# A nanobody against a pentapeptide repeat protein

The target is a pentapeptide repeat protein from Pseudomonadota, possibly a single domain of it: MASKFSKRWTAGQLAALEKILADAARKANLGPMPESDFGLTDDGKVDFRGAVLREAVRYLRVSNVDFSDLVFQEGASINESELTDCRLDRIDMRNVFVRRRFARCSFLGAKLGGARLGGVFSDCTFEGATLSKAFATDVRFERCIFTGATLSGVHFISCTFDQCVFDGVKKLSGSVAGSRFIGESVQAHLSDCIVDNVRFAS

The starting nanobody, numbered sequentially along its chain, is: QVQLVESGGGLVQPRGSLRLSCAASGFTSKPYFMSWYRQAPGKEREMVSTINIKNGSTNYSDSVKGRFTISRDNAKNTVYLHMNSLKPEDTAVYYCNARARGIRPWGQGTQVTVSS

Computed backbone of the complex, before any changes:
């Protein structure tokens, strides 16, 4: 079912949002976002759910925003950004760069097929997300949850998976060559992966 | 109907000790992680400690390493924060957080005050 939030946006509201994001990116300071025309979500986040972005946004540093069901038109992106306590549930970021720093963010049910991940993901959830053929090189995942995620044909090279949860992962295949897994043994989940030079530590 | 209830906060002298408790209820499956965060007046909420509920692995912020210990009692669905060698800088509201399937609930917080 299409998101109930996608039809609530007027053209003027979308233009205002893109100005808000551009202004936030220029400030280089992690401050509260301006209030949304839709107020706050039930869990107290600035409500930008279902918006459509038409422009690339870089160097965004924001916290406590709900970007769930966000749609990127061709050429649009949020890249080289730091997001903290944000929701990106059901977002479609196929073939998009998802880079720099994500702390306590939700990617519940997100479409990340072919996405190029970079930087650090701390305390994030990818429950139910699709990361088929996603790329990550030298990326650090700390205490991330992959339960129910589909990671078919991934290229996760020289990454660190520090205390991540793979219990209940739906599919995991591709390459994790050179990567480090810290915590409980995840080796049973790697049977369909290329594991050259993989290291396990407790 | 998911609930996290913190308790054990209070006023304590410097170098004193406290034990905080966080009782979890209403979860349909065990949390993956339970954590303590704190927030001092005028400051951002910050992570203090995290425990993996299944395997007991722990993490601590640098500011509390060696002084604080997080532990769990899975039979009681409770986590504890044992705070030793308390300093005035530890004064904050301490919040319990859980990361469970599809949800990330917070408790209401418990005040810890270390007299200067």
């Amino acid at each position: 079912m299409a998101s109930k939030f996608s039809k609530r946006w007027t053209a003027g509201q979308l233009a205002a949002l893109e100005k808000i994001l551009a202004d936030a990116a220029r400030k280089a300071n992690l401050g509260p976002m301006p209030e949304s025309d839709f107020g706050l979500t039930d869990d107290g986040k600035v409500d930008f759910r279902g918006a459509v972005l038409r422009e690339a946004v870089r160097y965004l540093r924001v916290s406590n925003v709900d970007f769930s069901d966000l749609v990127f038109q061709e050429g649009a992106s949020i890249n080289e950004s730091e997001l903290t306590d944000c929701r990106l549930d059901r977002i479609d970021m196929r073939n998009v760069f998802v880079r720099r720093r994500f702390a306590r963010c939700s990617f519940l049910g997100a479409k990340l097929g072919g996405a190029r991940l970079g930087g650090v993901f701390s305390d994030c959830t990818f429950e139910g997300a699709t990361l088929s053929k996603a790329f990550a090189t030298d990326v650090r995942f700390e205490r991330c949850i992959f339960t129910g995620a589909t990671l078919s044909g991934v290229h996760f090279i020289s990454c660190t998976f520090d205390q991540c949860v793979f219990d209940g992962v739906k599919k995991l295949s591709g390459s994790v060559a050179g990567s480090r897994f810290i915590g409980e043994s995840v080796q049973a989940h790697l049977s369909d992966c290329i594991v050259d030079n993989v290291r396990f530590a407790s | 109907q998911v609930q996290l209830v913190e308790s054990g906060g209070g006023l304590v002298q410097p170098r004193g000790s406290l034990r905080l408790s966080c009782a979890a209820s209403g979860f349909t499956s065990k949390p993956y992680f339970m954590s303590w965060y704190r927030q001092a007046p005028g400051k951002e909420r910050e992570m203090v400690s995290t425990i993996n509920i299944k395997n007991g692995s722990t993490n601590y912020s640098d500011s509390v390493k060696g002084r604080f210990t997080i532990s769990r009692d899975n039979a009681k669905n409770t986590v504890y924060l044992h705070m030793n060698s308390l300093k005035p800088e530890d004064t904050a509201v301490y919040y319990c957080n859980a990361r469970a399937r599809g949800i990330r609930p917070w408790g209401q917080g418990t005040q810890v005050t270390v007299s200067s």

Every structure and binding outcome here is a computed prediction, with no laboratory measurement behind it.

## Contacts from the three CDR loops

We begin with R101I in the binder's CDR3, where the arginine only grazes target E127 and T147. The substitution is predicted to weaken binding, so the starting sequence remains our working design. Isoleucine keeps just a faint contact with E127. A positive charge near that glutamate may help even without a close pairing.

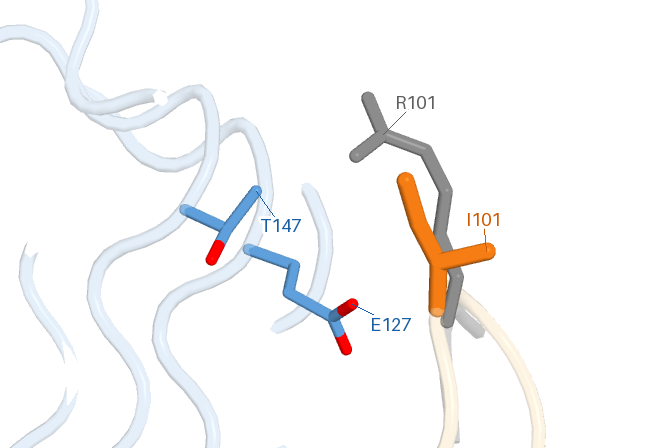
R101I beside target E127 and T147, with the old side chain in gray, the new one in orange and target residues in blue. These views use one predicted model apiece and draw its polar contacts as dashes; the description keeps to bonds found in a majority of the models.

Next is F33M in CDR1, replacing a ring that rests against target R143 and V165. Predicted binding diminishes sharply. Methionine reaches R143 but not V165, and the neighboring binder Y32 loses both its contact with V165 and its hydrogen bond to target T147. Binder W106 newly meets target R104, evidently too little to compensate. The rigid ring probably supports this patch in a way a flexible chain cannot.

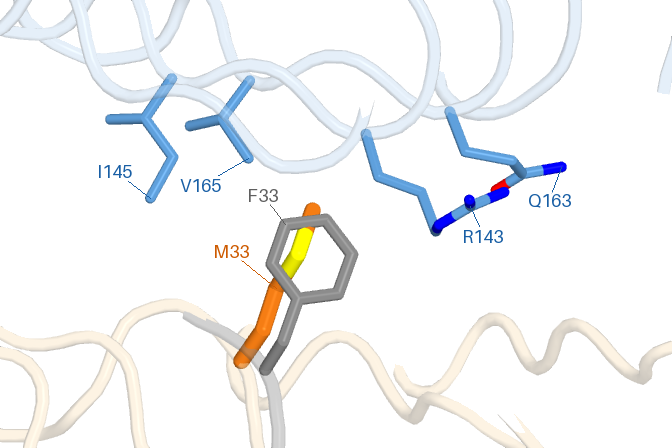
F33M with target R143, I145, Q163 and V165.

In CDR2, S57Q replaces a serine that just brushes target Q163. This is predicted to strengthen binding, and Q57 enters the working design. The glutamine lies against Q163, so its extra length likely fills space that serine leaves open.

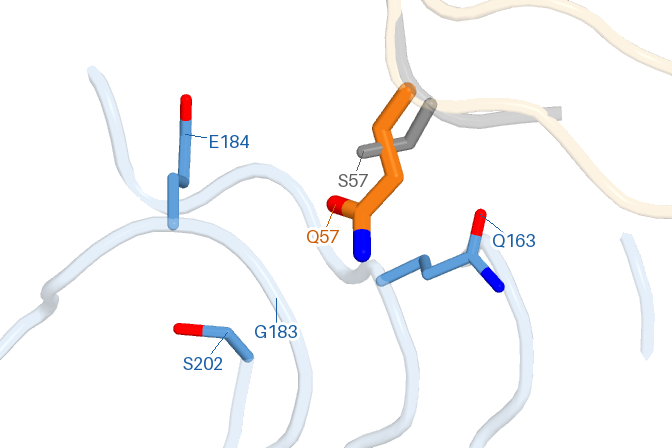
S57Q with target Q163, G183, E184 and S202.

Both chains have an arginine at position 104. The binder's, in CDR3, leans on the target's and hydrogen bonds to the backbone of target D123. With R104K in the binder, predicted binding weakens. Lysine hardly reaches target R104, and binder R99 also loses its hydrogen bond to the D123 backbone. Lysine may keep the cost of a positive charge near another while giving up arginine's compensating contacts.

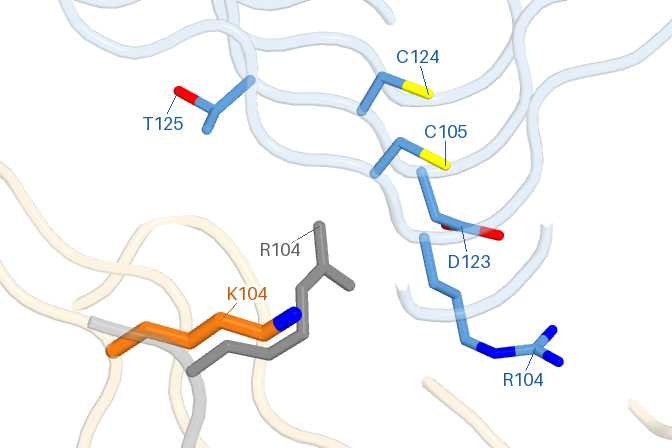
Binder R104K with target R104, C105, D123, C124 and T125.

## CDR1 and the hydrophobic patch

Binder Y32 covers target I145, T147 and V165 and hydrogen bonds to E127. Substituting Y32S is predicted to weaken binding greatly. The modelled complex has no reliable arrangement, so we cannot read new contacts from it. Serine is presumably too small and polar to cover this largely hydrophobic surface.

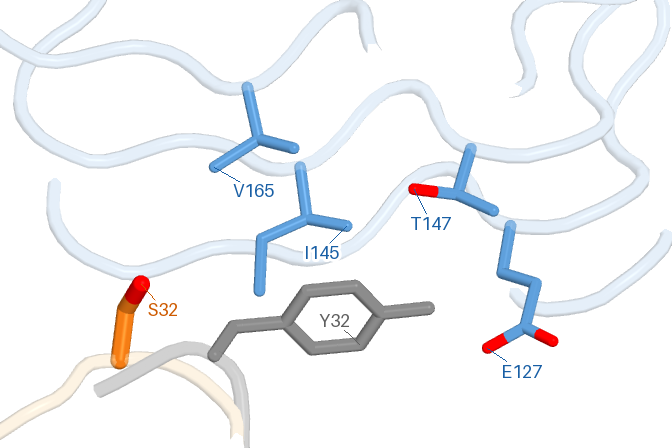
Y32S with target E127, I145, T147 and V165.

Y32L puts a nonpolar, branched side chain in place of the same tyrosine. Binding is predicted to diminish, though less severely, and Y32 stays. Leucine retains only I145, while binder R99 loses its hydrogen bond to the target D123 backbone. Hydrophobicity alone seems insufficient, and how far the side chain extends across the patch may matter too.

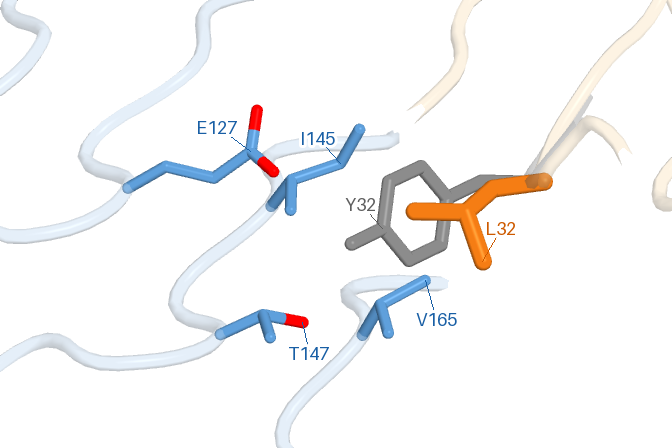
Y32L with target E127, I145, T147 and V165.

## CDR2 and target E184

In the working design, binder N55 hydrogen bonds to target E184. N55D keeps the shape and adds a negative charge. The prediction is weaker binding. Aspartate lacks the amide that donates the hydrogen bond and sits close to a like-charged glutamate, so repulsion is a likely cause.

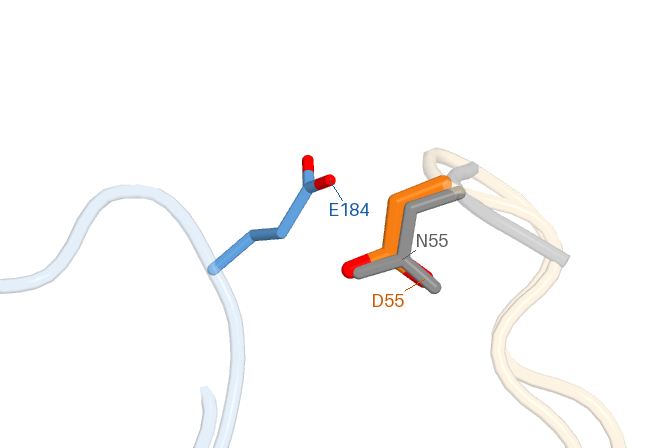
N55D beside target E184.

N55Q instead lengthens that hydrogen-bonding amide by one carbon. It too is predicted to diminish binding, and we keep N55. Glutamine touches E184 without the hydrogen bond, and although binder N59 gains one to target Q163, that does not make up the difference. The longer amide may be poorly placed to supply a polar contact here.

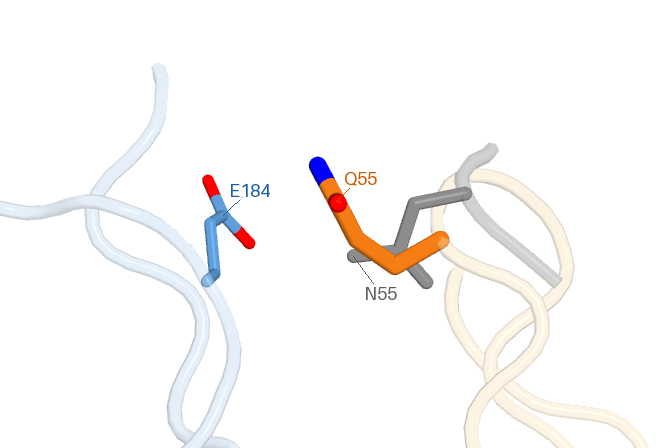
N55Q beside target E184.

## CDR3 and its surroundings

R104G removes the binder side chain that meets target R104 and the D123 backbone. Predicted binding is about the same, so the working design stands. Glycine makes no lasting contact, but binder I103 now lies against target R87 and R104 and hydrogen bonds to R87 through its backbone. The loop appears to trade one set of contacts for another.

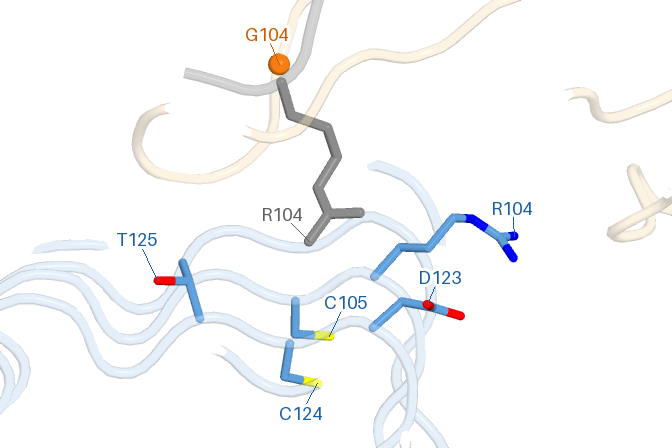
Binder R104G with target R104, C105, D123, C124 and T125.

G102N adds a side chain to a binder residue whose backbone hydrogen bonds to target E127. This leaves predicted binding essentially unchanged and is not carried forward. The backbone bond survives, and asparagine also touches target L108. There seems to be room here, with little reward for this way of filling it.

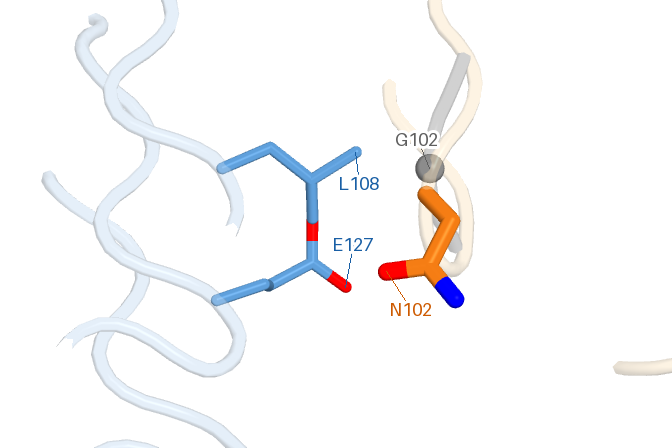
G102N with target L108 and E127.

We return to the binder arginine that contacts target R104 and the D123 backbone, now with R104M. The substitution is predicted to boost binding and joins the working design. Methionine lies against target R104 without bringing a charge, which plausibly combines useful contact with relief from repulsion. Other contacts shift too. Binder R101 forms a salt bridge with target E127, and binder N59 hydrogen bonds to target Q163. Binder R99 loses contact with target I145 and its bonds to the D123 and C124 backbones, and sits near the positive R143. The gain may therefore not be purely local.

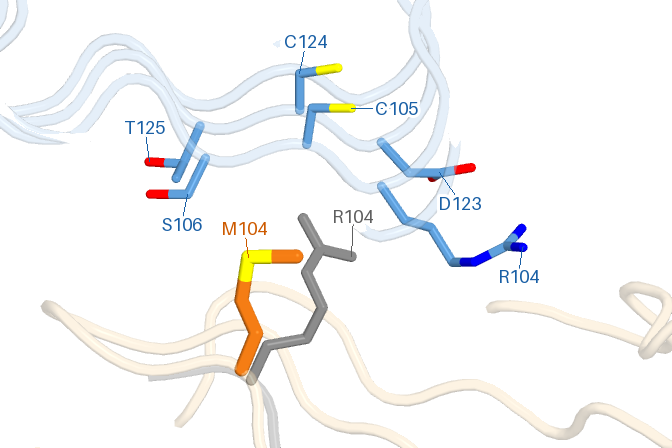
Binder R104M with target R104, C105, S106, D123, C124 and T125.

Over in CDR1, Y32I replaces a tyrosine that still covers target I145, T147 and V165 but no longer hydrogen bonds to E127. Little change in binding is predicted, and Y32 remains. Isoleucine reaches both I145 and V165, whereas leucine reached only I145. That suggests spanning the pair matters more than aromaticity, although the two substitutions were made in different working designs.

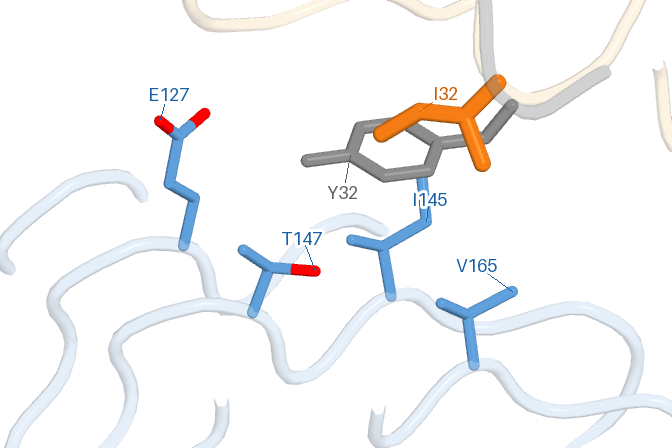
Y32I with target E127, I145, T147 and V165.

At the base of CDR3, binder N97 has no consistent contact with the target. N97W is predicted to strengthen binding, and we carry it forward. Tryptophan settles against target R104 and D123. Binder M104 moves from target R104 to S106, and binder R99 regains target I145. The large ring probably fills a gap, and an aromatic face is a good partner for arginine's flat, charged end.

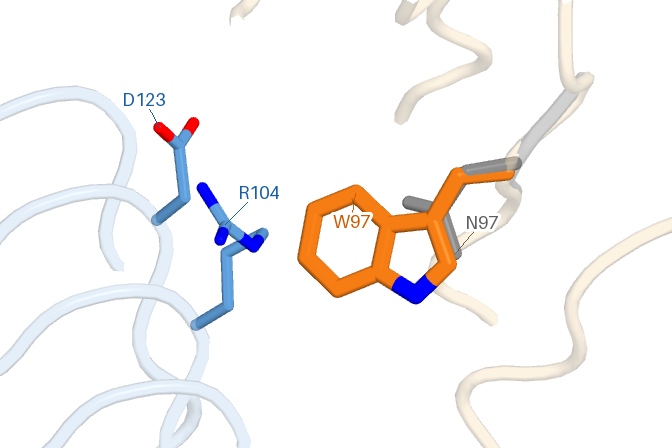
N97W with target R104 and D123.

## Along CDR2

N59A removes the binder amide that hydrogen bonds to target Q163. Predicted binding holds roughly level, and the working design keeps N59. Alanine only skims target R143 and Q163, but the backbone of binder T58 now bonds to Q163, perhaps making up for the loss.

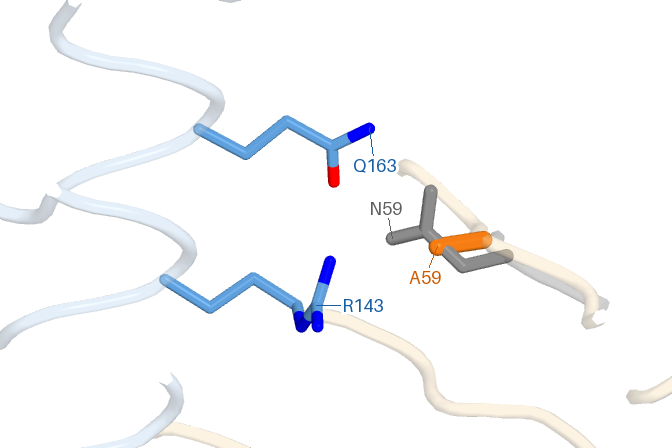
N59A with target R143 and Q163.

N55Y places a large ring where asparagine hydrogen bonds to target E184. It is predicted to neither strengthen nor weaken binding appreciably, so N55 stays. Tyrosine lies against target D167 and E184 and hydrogen bonds to D167. Unlike aspartate or glutamine, it supplies a replacement bond to one of these acids, which may explain why it is tolerated.

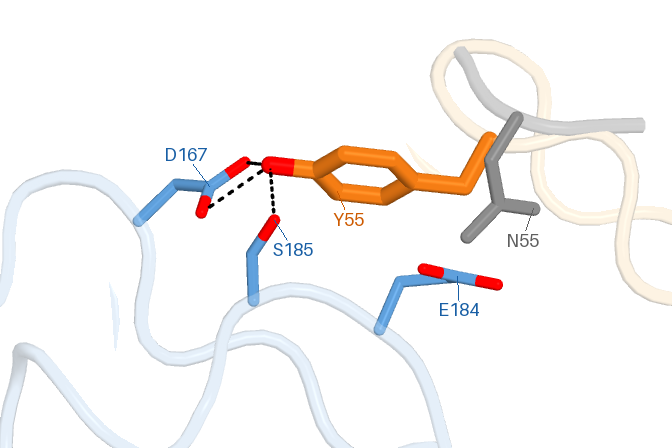
N55Y with target D167, E184 and S185.

T58S trims a binder threonine that is only marginally in contact with target Q163. The predicted effect on binding is negligible, and we leave T58 in place. Serine makes no persistent contact, suggesting that the lost methyl group contributes little.

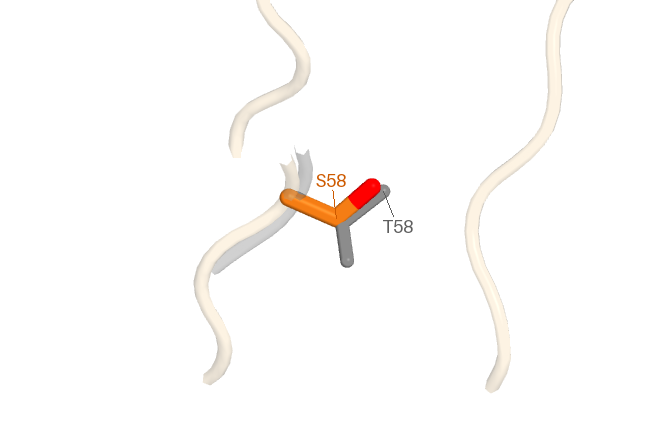
T58S, with no target residue near enough to be drawn.

## CDR3 near target D123 and E127

Now consider R99Q. The binder arginine lies against target D123 and I145, forms a salt bridge with D123, and hydrogen bonds to the backbone of R143 while sitting near its positive charge. Binding is predicted to stay much the same, and R99 is retained. Glutamine keeps the packing and bonds to the backbones of D123, C124 and R143. Binder M104 adds contacts with target R104 and C105, and binder W106 hydrogen bonds to target D85. These gains, with less repulsion, may balance the lost salt bridge.

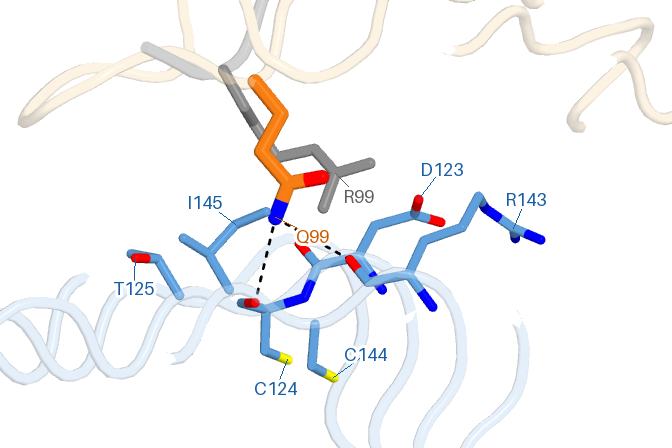
R99Q with target D123, C124, T125, R143, C144 and I145.

A100R puts a long, positive side chain in place of a binder alanine that lightly touches target E127. It is predicted to diminish binding, so A100 stays. The new arginine finds no stable partner on the target, and binder R101 loses its salt bridge with E127. The added bulk or charge may disturb how the loop presents R101.

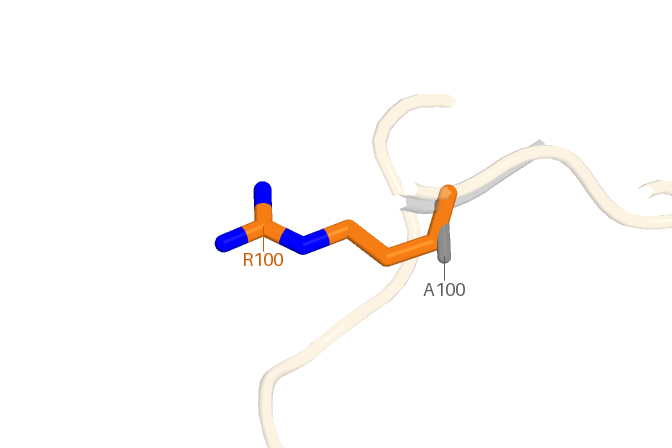
A100R, with no target residue close enough to appear.

## What this target wants from a binder

The best design overall carries S57Q, R104M and N97W. It is predicted to bind far more strongly than the starting nanobody, and its interface is modelled with confidence.

Its sequence is: QVQLVESGGGLVQPRGSLRLSCAASGFTSKPYFMSWYRQAPGKEREMVSTINIKNGQTNYSDSVKGRFTISRDNAKNTVYLHMNSLKPEDTAVYYCWARARGIMPWGQGTQVTVSS

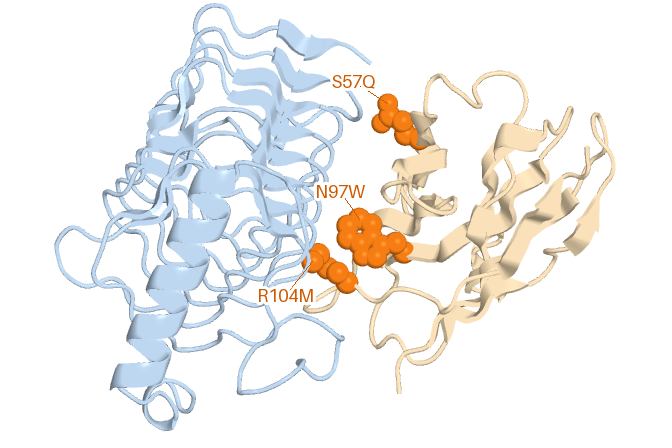
The whole final complex, with the target in pale blue, the binder in pale orange and side chains that differ from the start as orange spheres.

The predictions favor broad hydrophobic cover over target I145 and V165. Tyrosine or isoleucine serves at binder position 32, and phenylalanine at 33 also reaches target R143. Around target R104, they favor uncharged bulk: tryptophan at 97 and methionine at 104, with binder Y37 and W106 also contacting that arginine in the model.

The favored polar residues have specific partners. Binder R101 pairs with target E127, which also bonds to the backbone of binder G102. Binder K54 pairs with target D167, though it is never varied here. Position 55 suits a side chain that donates a hydrogen bond to target E184 or D167, and glutamine at 57 reaches target Q163. At 99, either arginine or glutamine can lie against target D123 and I145 and bond to the nearby backbone. Positions 58, 59 and 102 tolerate the substitutions tried.

The predictions disfavor serine or leucine at binder position 32 and methionine at 33, all of which leave the hydrophobic patch less covered or likely to be. They also argue against aspartate or glutamine at 55, lysine at 104, and changes that remove or may displace the charge facing target E127, such as isoleucine at 101 or arginine at 100.